Designing an antibody Fv against a bacterial cupin

A tryptophan flanked by an aspartate and a tyrosine marks this site on a bacterial cupin, where the strands mix aromatic and charged side chains and a nearby loop carries acidic ones. All structures and effects described here are predicted, and none rests on measurement.

Target sequence: MEIEVRKPTPEELEKLNIKSWPIWEKEESSFDWYYDEQETCYFLEGEVEVELPDGRRIKVEKGDLAVFPQGLKCKWNIKKAVRKHYNFG

Starting Fv: VH: EVQLVESGGGVVQPGGSLRLSCVASGFTVRKYDMNWVRQAPGKGLEWVAFVRDGRDKKYYAESVRGRFTISRDDSKNTVFLQMDSLRPEDTAIYYCAKDNGNYASKTVDRYFDHWGQGTLVTVSS VL: QSALTQPASVSGSPGQSITISCTGTSSDIGFFNFVSWYRQHPGEAPKAIIFDVSKRPSGISNRFSGSKFGNTASLTISGLQAEDEADYYCAAFASDGPTLFGGGTKVTVL

In silico complex, binder last:
């Protein structure tokens, strides 16, 4: 399973209609997560290290678009408080 | 006070159907992941299904996929489990369980913090 | 996937401490902190006593403690009392779903 992380263009954000997506916020913390469906996130603020059981570590930060695939199990290590738009499916 | 009350269990022949209900009070079911967990006589606990908070996304254990359907009626604060094509191995006490964590409320500590008393389903010829 | 492995039974005398093990894999208990414990008295529903390896829900006695080492989680009951006689289940991530339970451990107070 692959987590996609990239810096989207303003045109891409507009096509996705990011501003219509709900907001999620979380302070510095660590927790486990199971994705029962794909989630797409655009990070307005924050920094997260996402750990996978196979040893991979993926950084996600302000300005990133991240796609978490269905079935993913991971740890979130929030290093700086997160504010993000999110959408499922 | 949080309460979950299951009903709808009974005796049914293989291939039959039952509909279980779980009426909740003291919290809004739409705001939490709601689960069914079953326990066969003399056996341990087995997770069966859940419905996602705020969204009508549903997830099932492989042993019941395609036969069971979980649903929610927000106006009655009630969760249902429709069980079709029942088999003898489905015989169990069925518990409704609330998850403490949910995505929308930013509560990330996951465990079953409240359980109903269960309803018995017996599948026998 | 195999169930999480728990001993079938553990016994102790009043006032003693006992420990119940729950062994999984490096892909569940060995990596994640999603580990919870449930107590079930005969004829009753399960009740959460530990979550996130070692945290207690409100109202749960500090006689109950949890830990893990490697792929094994442990529930310790100190100051054993008659009311602790029950079945105890651990839970962790399943391979093909959100939650897998252990087979359960019957605690007997002698």
């Amino acid at each position: 399973m692959e987590i996609e992380v990239r810096k989207p263009t303003p045109e891409e954000l507009e096509k996705l209609n990011i501003k219509s997506w709900p907001i999620w916020e979380k302070e510095e913390s660590s927790f486990d997560w199971y994705y029962d469906e794909q989630e797409t996130c655009y990070f307005l603020e924050g920094e997260v290290e996402v750990e996978l059981p196979d040893g991979r570590r993926i950084k996600v930060e302000k300005g990133d678009l991240a796609v978490f695939p269905q079935g993913l199990k991971c740890k979130w290590n929030i290093k700086k408080a997160v504010r993000k738009h999110y959408n499922f499916g | 006070e949080v309460q979950l009350v299951e009903s709808g269990g009974g005796v049914v022949q293989p291939g039959g159907s039952l509909r279980l209900s779980c009426v909740a009070s003291g919290f809004t079911v739409r705001k939490y992941d709601m689960n069914w967990v079953r326990q066969a006589p003399g056996k341990g606990l087995e997770w069966v299904a859940f419905v996602r908070d705020g969204r009508d996304k549903k997830y099932y254990a492989e042993s019941v996929r395609g036969r069971f359907t979980i649903s929610r009626d927000d106006s009655k604060n009630t969760v249902f489990l429709q069980m079709d094509s029942l088999r003898p191995e489905d015989t169990a006490i069925y518990y409704c369980a609330k998850d403490n964590g949910n995505y929308a409320s930013k509560t990330v500590d996951r465990y079953f913090d409240h359980w109903g008393q269960g309803t018995l389903v017996t599948v026998s010829s | 996937q195999s169930a999480l492995t728990q001993p079938a039974s553990v016994s102790g005398s009043p006032g003693q401490s006992i420990t119940i093990s729950c062994t999984g894999t490096s892909s569940d208990i060995g990596f994640f902190n999603f580990v919870s414990w449930y107590r079930q008295h005969p004829g009753e529903a399960p009740k959460a006593i530990i979550f996130d390896v070692s945290k207690r829900p409100s109202g749960i006695s500090n006689r109950f403690s949890g830990s893990k080492f490697g792929n094994t989680a442990s529930l310790t009951i100190s100051g054993l009392q008659a009311e602790d006689e029950a079945d105890y289940y651990c839970a962790a991530f399943a391979s093909d779903g959100p939650t897998l339970f252990g087979g359960g451990t019957k605690v007997t107070v002698l």

Numbering runs sequentially along each chain, and binder residues are labelled VH or VL. Each mutant is built on and compared with the incumbent, the best design so far.

The first mutant changes Y to G at VH position 103, in CDR-H3. The tyrosine lies against target W24, W33, E39, Y86 and F88, with hydrogen bonds to E39 and K84 and a backbone bond to W24. The substitution is predicted to weaken binding and is dropped. No reliable pose emerges, but glycine presumably leaves this aromatic patch unfilled.

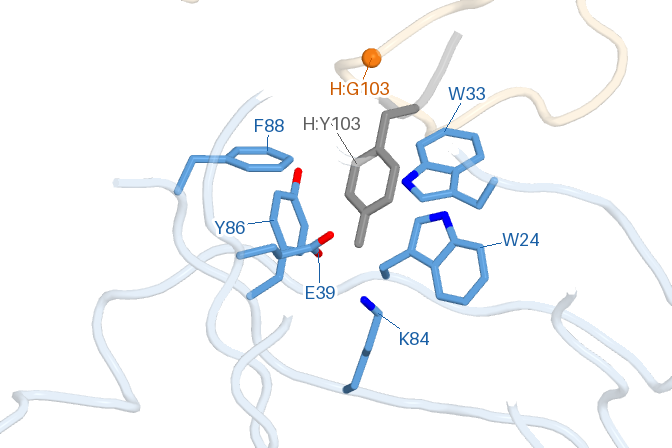
Y to G at VH 103 among target W24, W33, Y86 and F88, with the old side chain gray, the new one orange and target residues blue. Each close-up shows one of several predicted models, with close polar atoms joined by dashes; only those that persist from model to model count as bonds in the text.

R to Y at VH position 55, in CDR-H2, replaces an arginine that forms a salt bridge with target E37 and rests on F88. The modelled interaction is about as strong as before, so the arginine stays. Tyrosine keeps the F88 contact, and a new hydrogen bond from VH Y59 to target E37 may offset the lost charge pair.

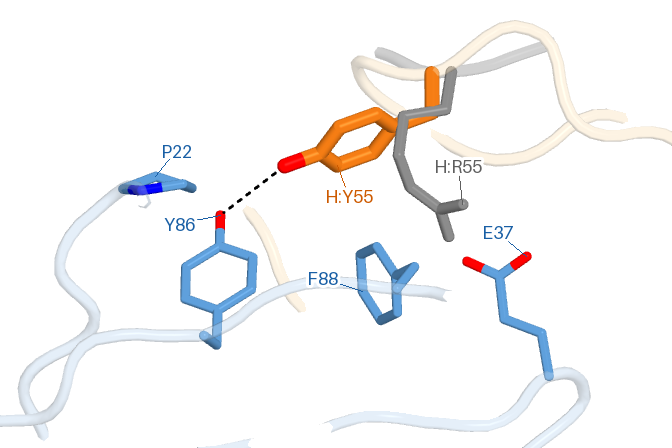
R to Y at VH 55, with target E37, Y86 and F88.

The next mutant combines Y to Q at VH position 103, R to G at VH position 110 and F to L at VL position 93. VH Y103 covers the aromatic patch, VH R110 grazes target W33, and VL F93 meets target D32, Y34 and K73. Together they are predicted to destabilize the complex severely and are discarded. The pose is uncertain; losing both rings is a plausible cause, though no single substitution can be blamed.

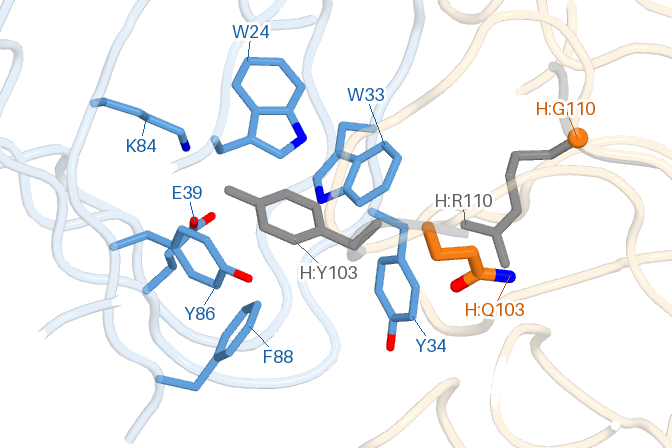
Y to Q at VH 103 and R to G at VH 110, overlaid on the earlier pose with target W24, W33 and Y34.

In VL, F to K at position 31 comes with A to E at position 94 and D to V at position 96. The phenylalanine lies on target E51, L52, P53 and K75, the alanine makes a backbone hydrogen bond to target K73, and the aspartate just brushes that lysine. This set is expected to hurt badly and is rejected. With no dependable pose, one can only suspect that lysine is a poor substitute for a ring against target L52 and P53.

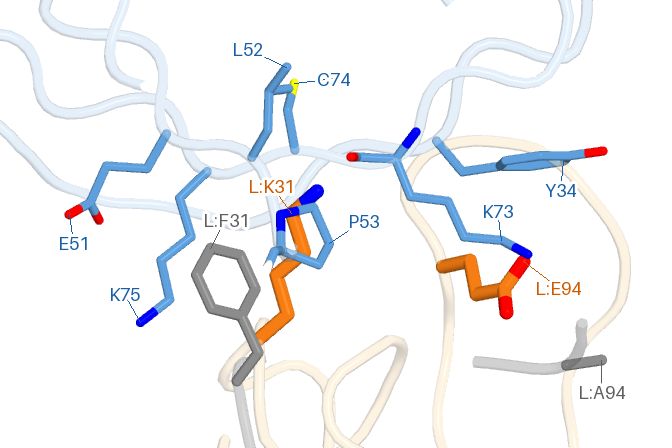
F to K at VL 31 and A to E at VL 94, overlaid on the earlier pose with target P53, K73 and K75.

K to Y at VH position 57 alters a lysine that leans on target E37. Predicted binding is essentially unchanged, and the incumbent stands. The tyrosine contacts target D36 and hydrogen bonds to its backbone and to Q70. Meanwhile VH Y103 loses its bond to target W24 and VH K106 its packing on E25, so gains and losses may cancel.

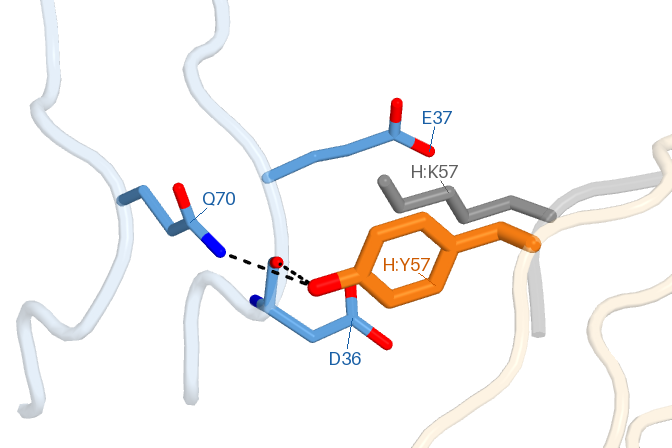
K to Y at VH 57, with target D36, E37 and Q70.

At VH position 106, K to G removes a side chain that packs and forms a salt bridge with target E25, while the backbone bonds to K26. This is predicted to strengthen binding, and the mutant becomes the incumbent. Only the backbone bond remains, so the contacts do not explain the gain. Glycine may let CDR-H3 adopt a more comfortable shape.

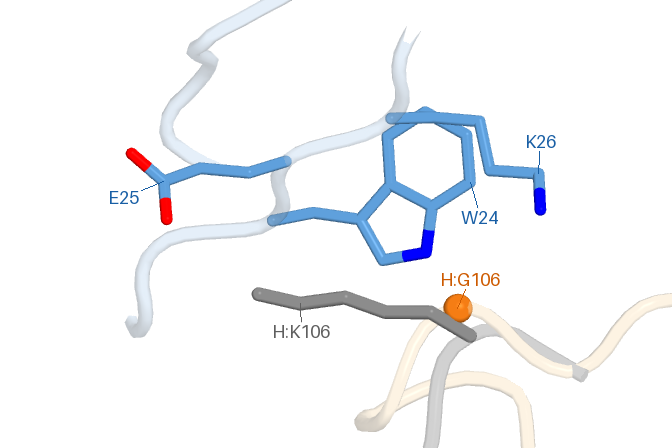
K to G at VH 106, with target W24, E25 and K26.

F to W at VL position 31 enlarges the CDR-L1 ring that lies on target E51, L52, P53 and K75. The modelled interaction gets stronger, and the substitution is carried forward. Tryptophan gives up E51, reaches K73 and C74, and retains the backbone bond to K75, while VL F32 trades target P53, C74 and K75 for Y34. The broader ring probably covers the proline and the aliphatic parts of the lysines better.

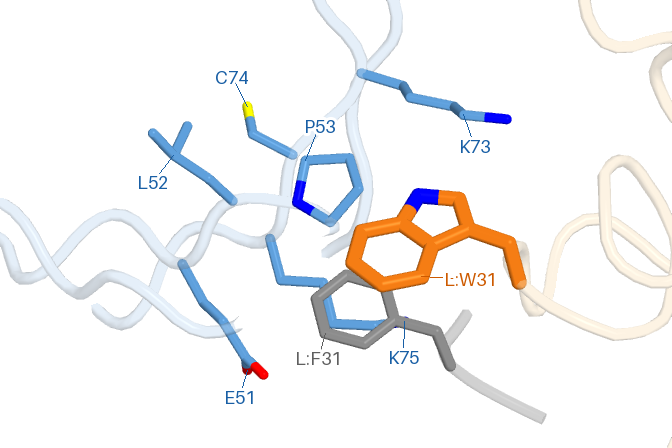
F to W at VL 31, with target P53, K73, C74 and K75.

Another mutant joins K to D at VH position 31, G to F at VH position 101 and F to W at VL position 34. Neither VH residue has a persistent target contact, and the VL phenylalanine rests on target D32. The combination is predicted to be advantageous and takes over as incumbent. Both new rings reach target W33, VL W34 still covers D32, and VH D31 makes no lasting contact. Burying more of W33 is a likely explanation, but the credit belongs to the group.

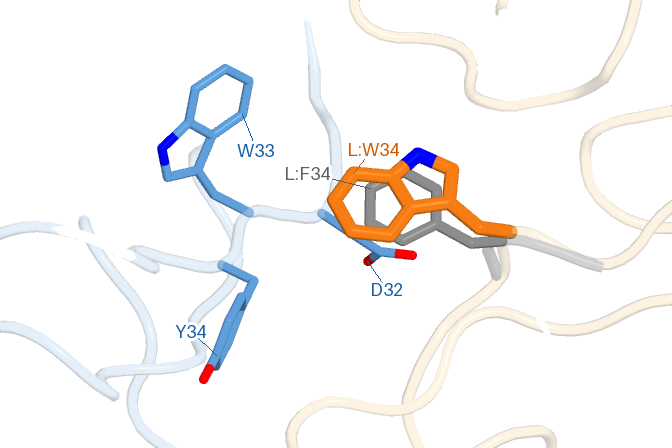
F to W at VL 34, with target D32, W33 and Y34.

W to D at VL position 34 then replaces the new tryptophan lying on target D32 and W33. The change is predicted to be damaging, so tryptophan remains. Aspartate loses W33 and scarcely reaches D32, which suggests a cost from lost packing and perhaps from neighbouring negative charges.

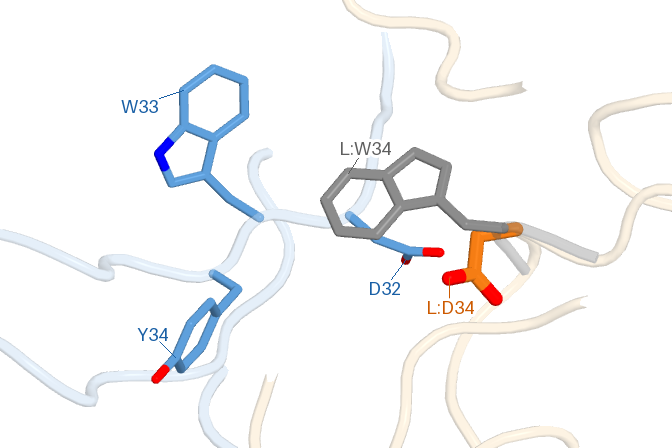
W to D at VL 34, with target D32, W33 and Y34.

V to P at VH position 108 affects a valine that now touches target K26, F31 and W33. It is predicted to be tolerated, without earning a place in the incumbent. Proline loses K26 but holds both aromatic residues, so a compact nonpolar side chain seems sufficient.

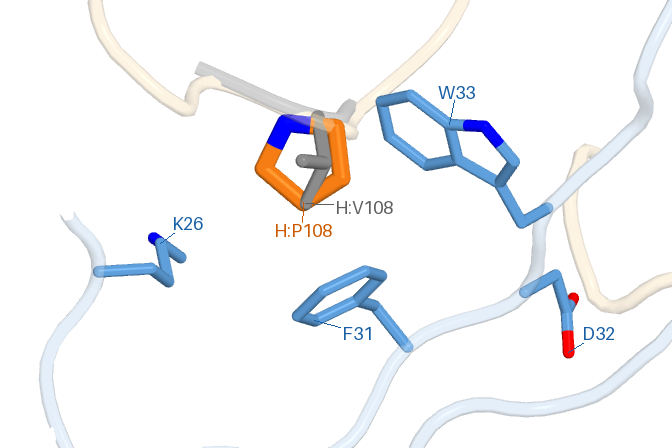
V to P at VH 108, with target K26, F31 and W33.

In CDR-L3, S to G at VL position 95 changes a residue that by now makes a backbone hydrogen bond to target Y34. Little effect on binding is expected, and serine is retained. Glycine only skims Y34, implying that this bond contributes little.

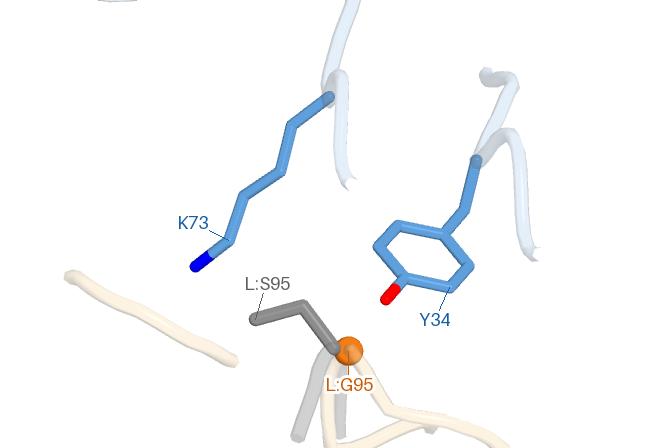
S to G at VL 95, with target Y34 and K73.

K to E at VH position 57 is tried with Y to R at VH position 103 and F to I at VL position 93. The old residues sit on target E37, the aromatic patch and Y34, respectively. The modelled interaction gets much weaker, and none is adopted. Glutamate puts a like charge beside target E37, and isoleucine loses Y34. Arginine forms a salt bridge with target E39 but gives up Y86, K84 and the packing on W24. Any of these could contribute.

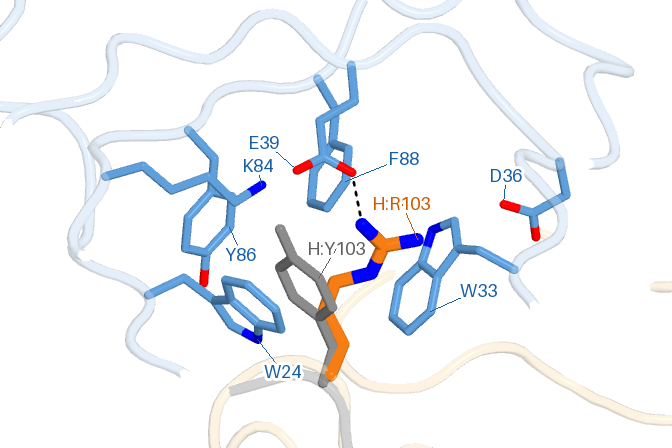
Y to R at VH 103, with target W24, W33, E39 and F88.

R to H at VH position 110 involves an arginine with no stable target contact in the incumbent. The substitution is predicted to be neutral and is not kept. Histidine makes no regular contact either, consistent with a position at the margin of the interface.

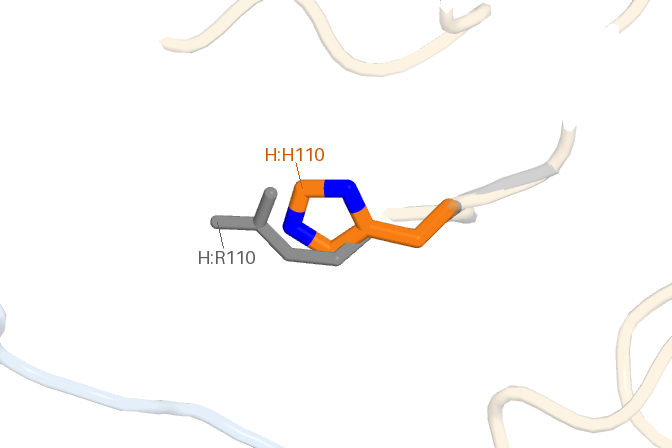
R to H at VH 110, with no target residue near enough to draw.

D to L at VH position 99, near the base of CDR-H3, also involves a residue without a stable target contact. It is expected to hurt, and aspartate stays. Leucine does not engage the target, and although VH R55 loses packing on target E37, that also happens in neutral mutants. The contacts thus offer no explanation; the aspartate may support the loop from within.

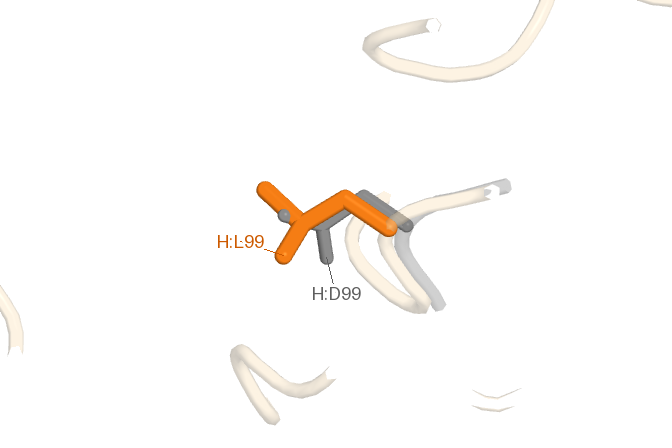
D to L at VH 99, with no target residue near enough to draw.

A to D at VL position 94 changes an alanine that no longer holds target K73 steadily. The predicted stability of the complex hardly moves, leaving the incumbent in place. Aspartate finds no steady partner, so its charge probably remains in solvent.

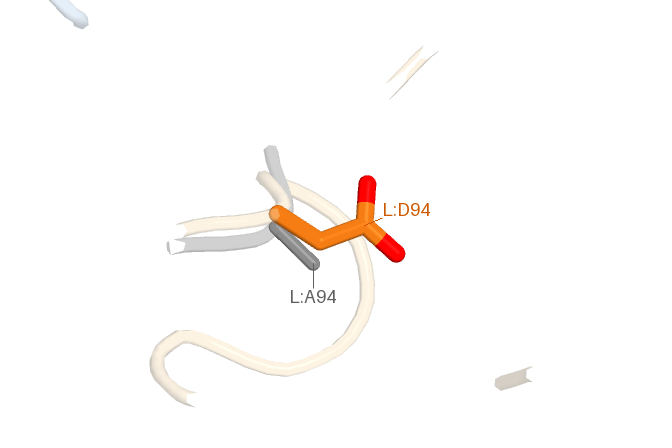
A to D at VL 94, with no target residue near enough to draw.

R to L at VH position 55 accompanies W to F at VL position 34 and F to L at VL position 93. The arginine now pairs with target D36 and E37 and touches F88, the tryptophan covers target D32 and W33, and the phenylalanine meets Y34. The set is predicted to weaken binding sharply and is left behind. VH L55 loses the salt bridges and F88, VL F34 loses W33, and VL L93 keeps Y34. The losses may add up, but their shares are unknown.

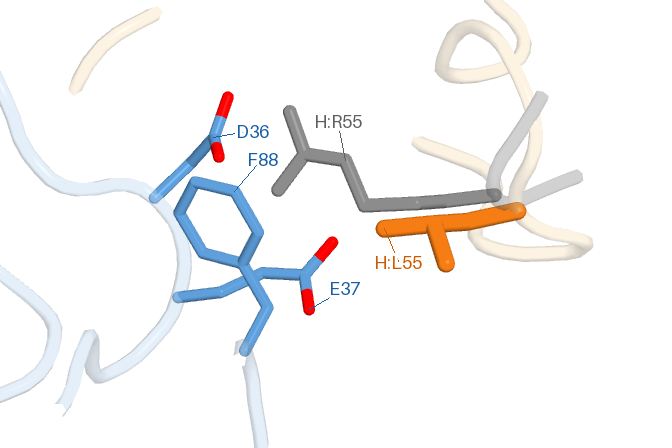
R to L at VH 55, with target D36, E37 and F88.

Y to L at VH position 103 replaces the ring that packs on target W24, W33, Y86 and F88 and hydrogen bonds to E39 and K84. Modelled binding stays about level, and the incumbent keeps its tyrosine. Leucine retains W33, Y86, F88 and the backbone bond to W24, but loses the side-chain hydrogen bonds. Taken with the glycine, glutamine and arginine mutants, this suggests that hydrophobic bulk matters more here than the hydroxyl.

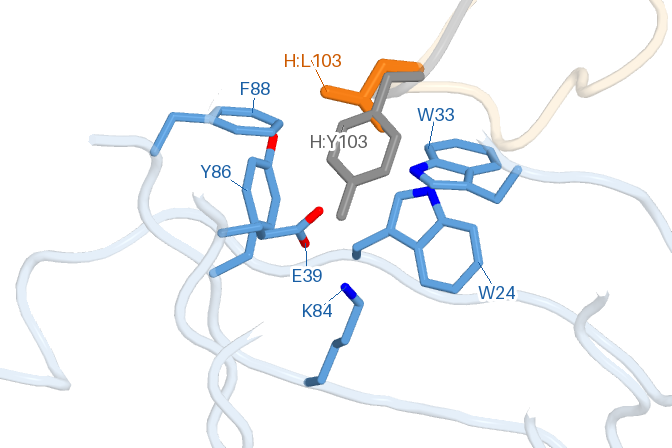
Y to L at VH 103, with target W24, W33, Y86 and F88.

The best design overall carries D31, F101 and G106 in VH and W31 and W34 in VL. It is predicted to bind far more strongly than the starting Fv, with a confidently modelled interface.

Final Fv: VH: EVQLVESGGGVVQPGGSLRLSCVASGFTVRDYDMNWVRQAPGKGLEWVAFVRDGRDKKYYAESVRGRFTISRDDSKNTVFLQMDSLRPEDTAIYYCAKDNFNYASGTVDRYFDHWGQGTLVTVSS VL: QSALTQPASVSGSPGQSITISCTGTSSDIGWFNWVSWYRQHPGEAPKAIIFDVSKRPSGISNRFSGSKFGNTASLTISGLQAEDEADYYCAAFASDGPTLFGGGTKVTVL

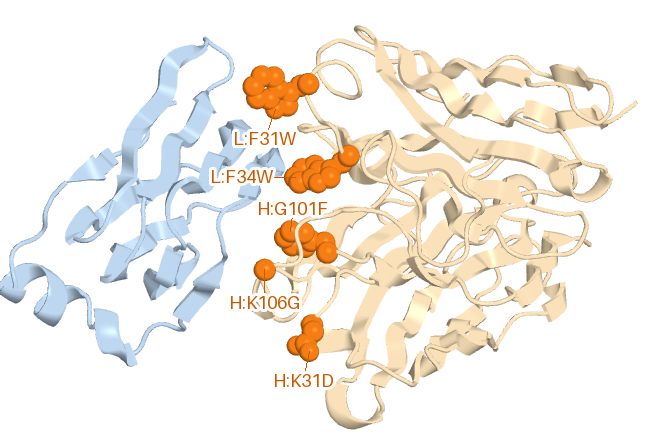
The whole final complex, with the target pale blue, the binder pale orange and side chains that differ from the start as orange spheres.

The predictions favor a binder that surrounds target W33 and its aromatic neighbours with nonpolar surface. That means tyrosine or leucine at VH 103 and valine or proline at VH 108, along with rings at VH 101 and VL 34, whose benefit appears only within a combined mutant. They also favor tryptophan at VL 31 over target P53 and K73 to K75, and glycine at VH 106 even at the price of a salt bridge. At the acidic target loop of D36 and E37, VH R52 and R55 supply opposite charge, although tyrosine is tolerated at VH 55 or VH 57.

The models argue against glycine at VH 103, aspartate at VL 34 and leucine in place of VH D99. On the less certain evidence of combined mutants, they also discourage glutamine or arginine at VH 103, lysine at VL 31, an acid at VH 57 and removal of the ring at VL 93.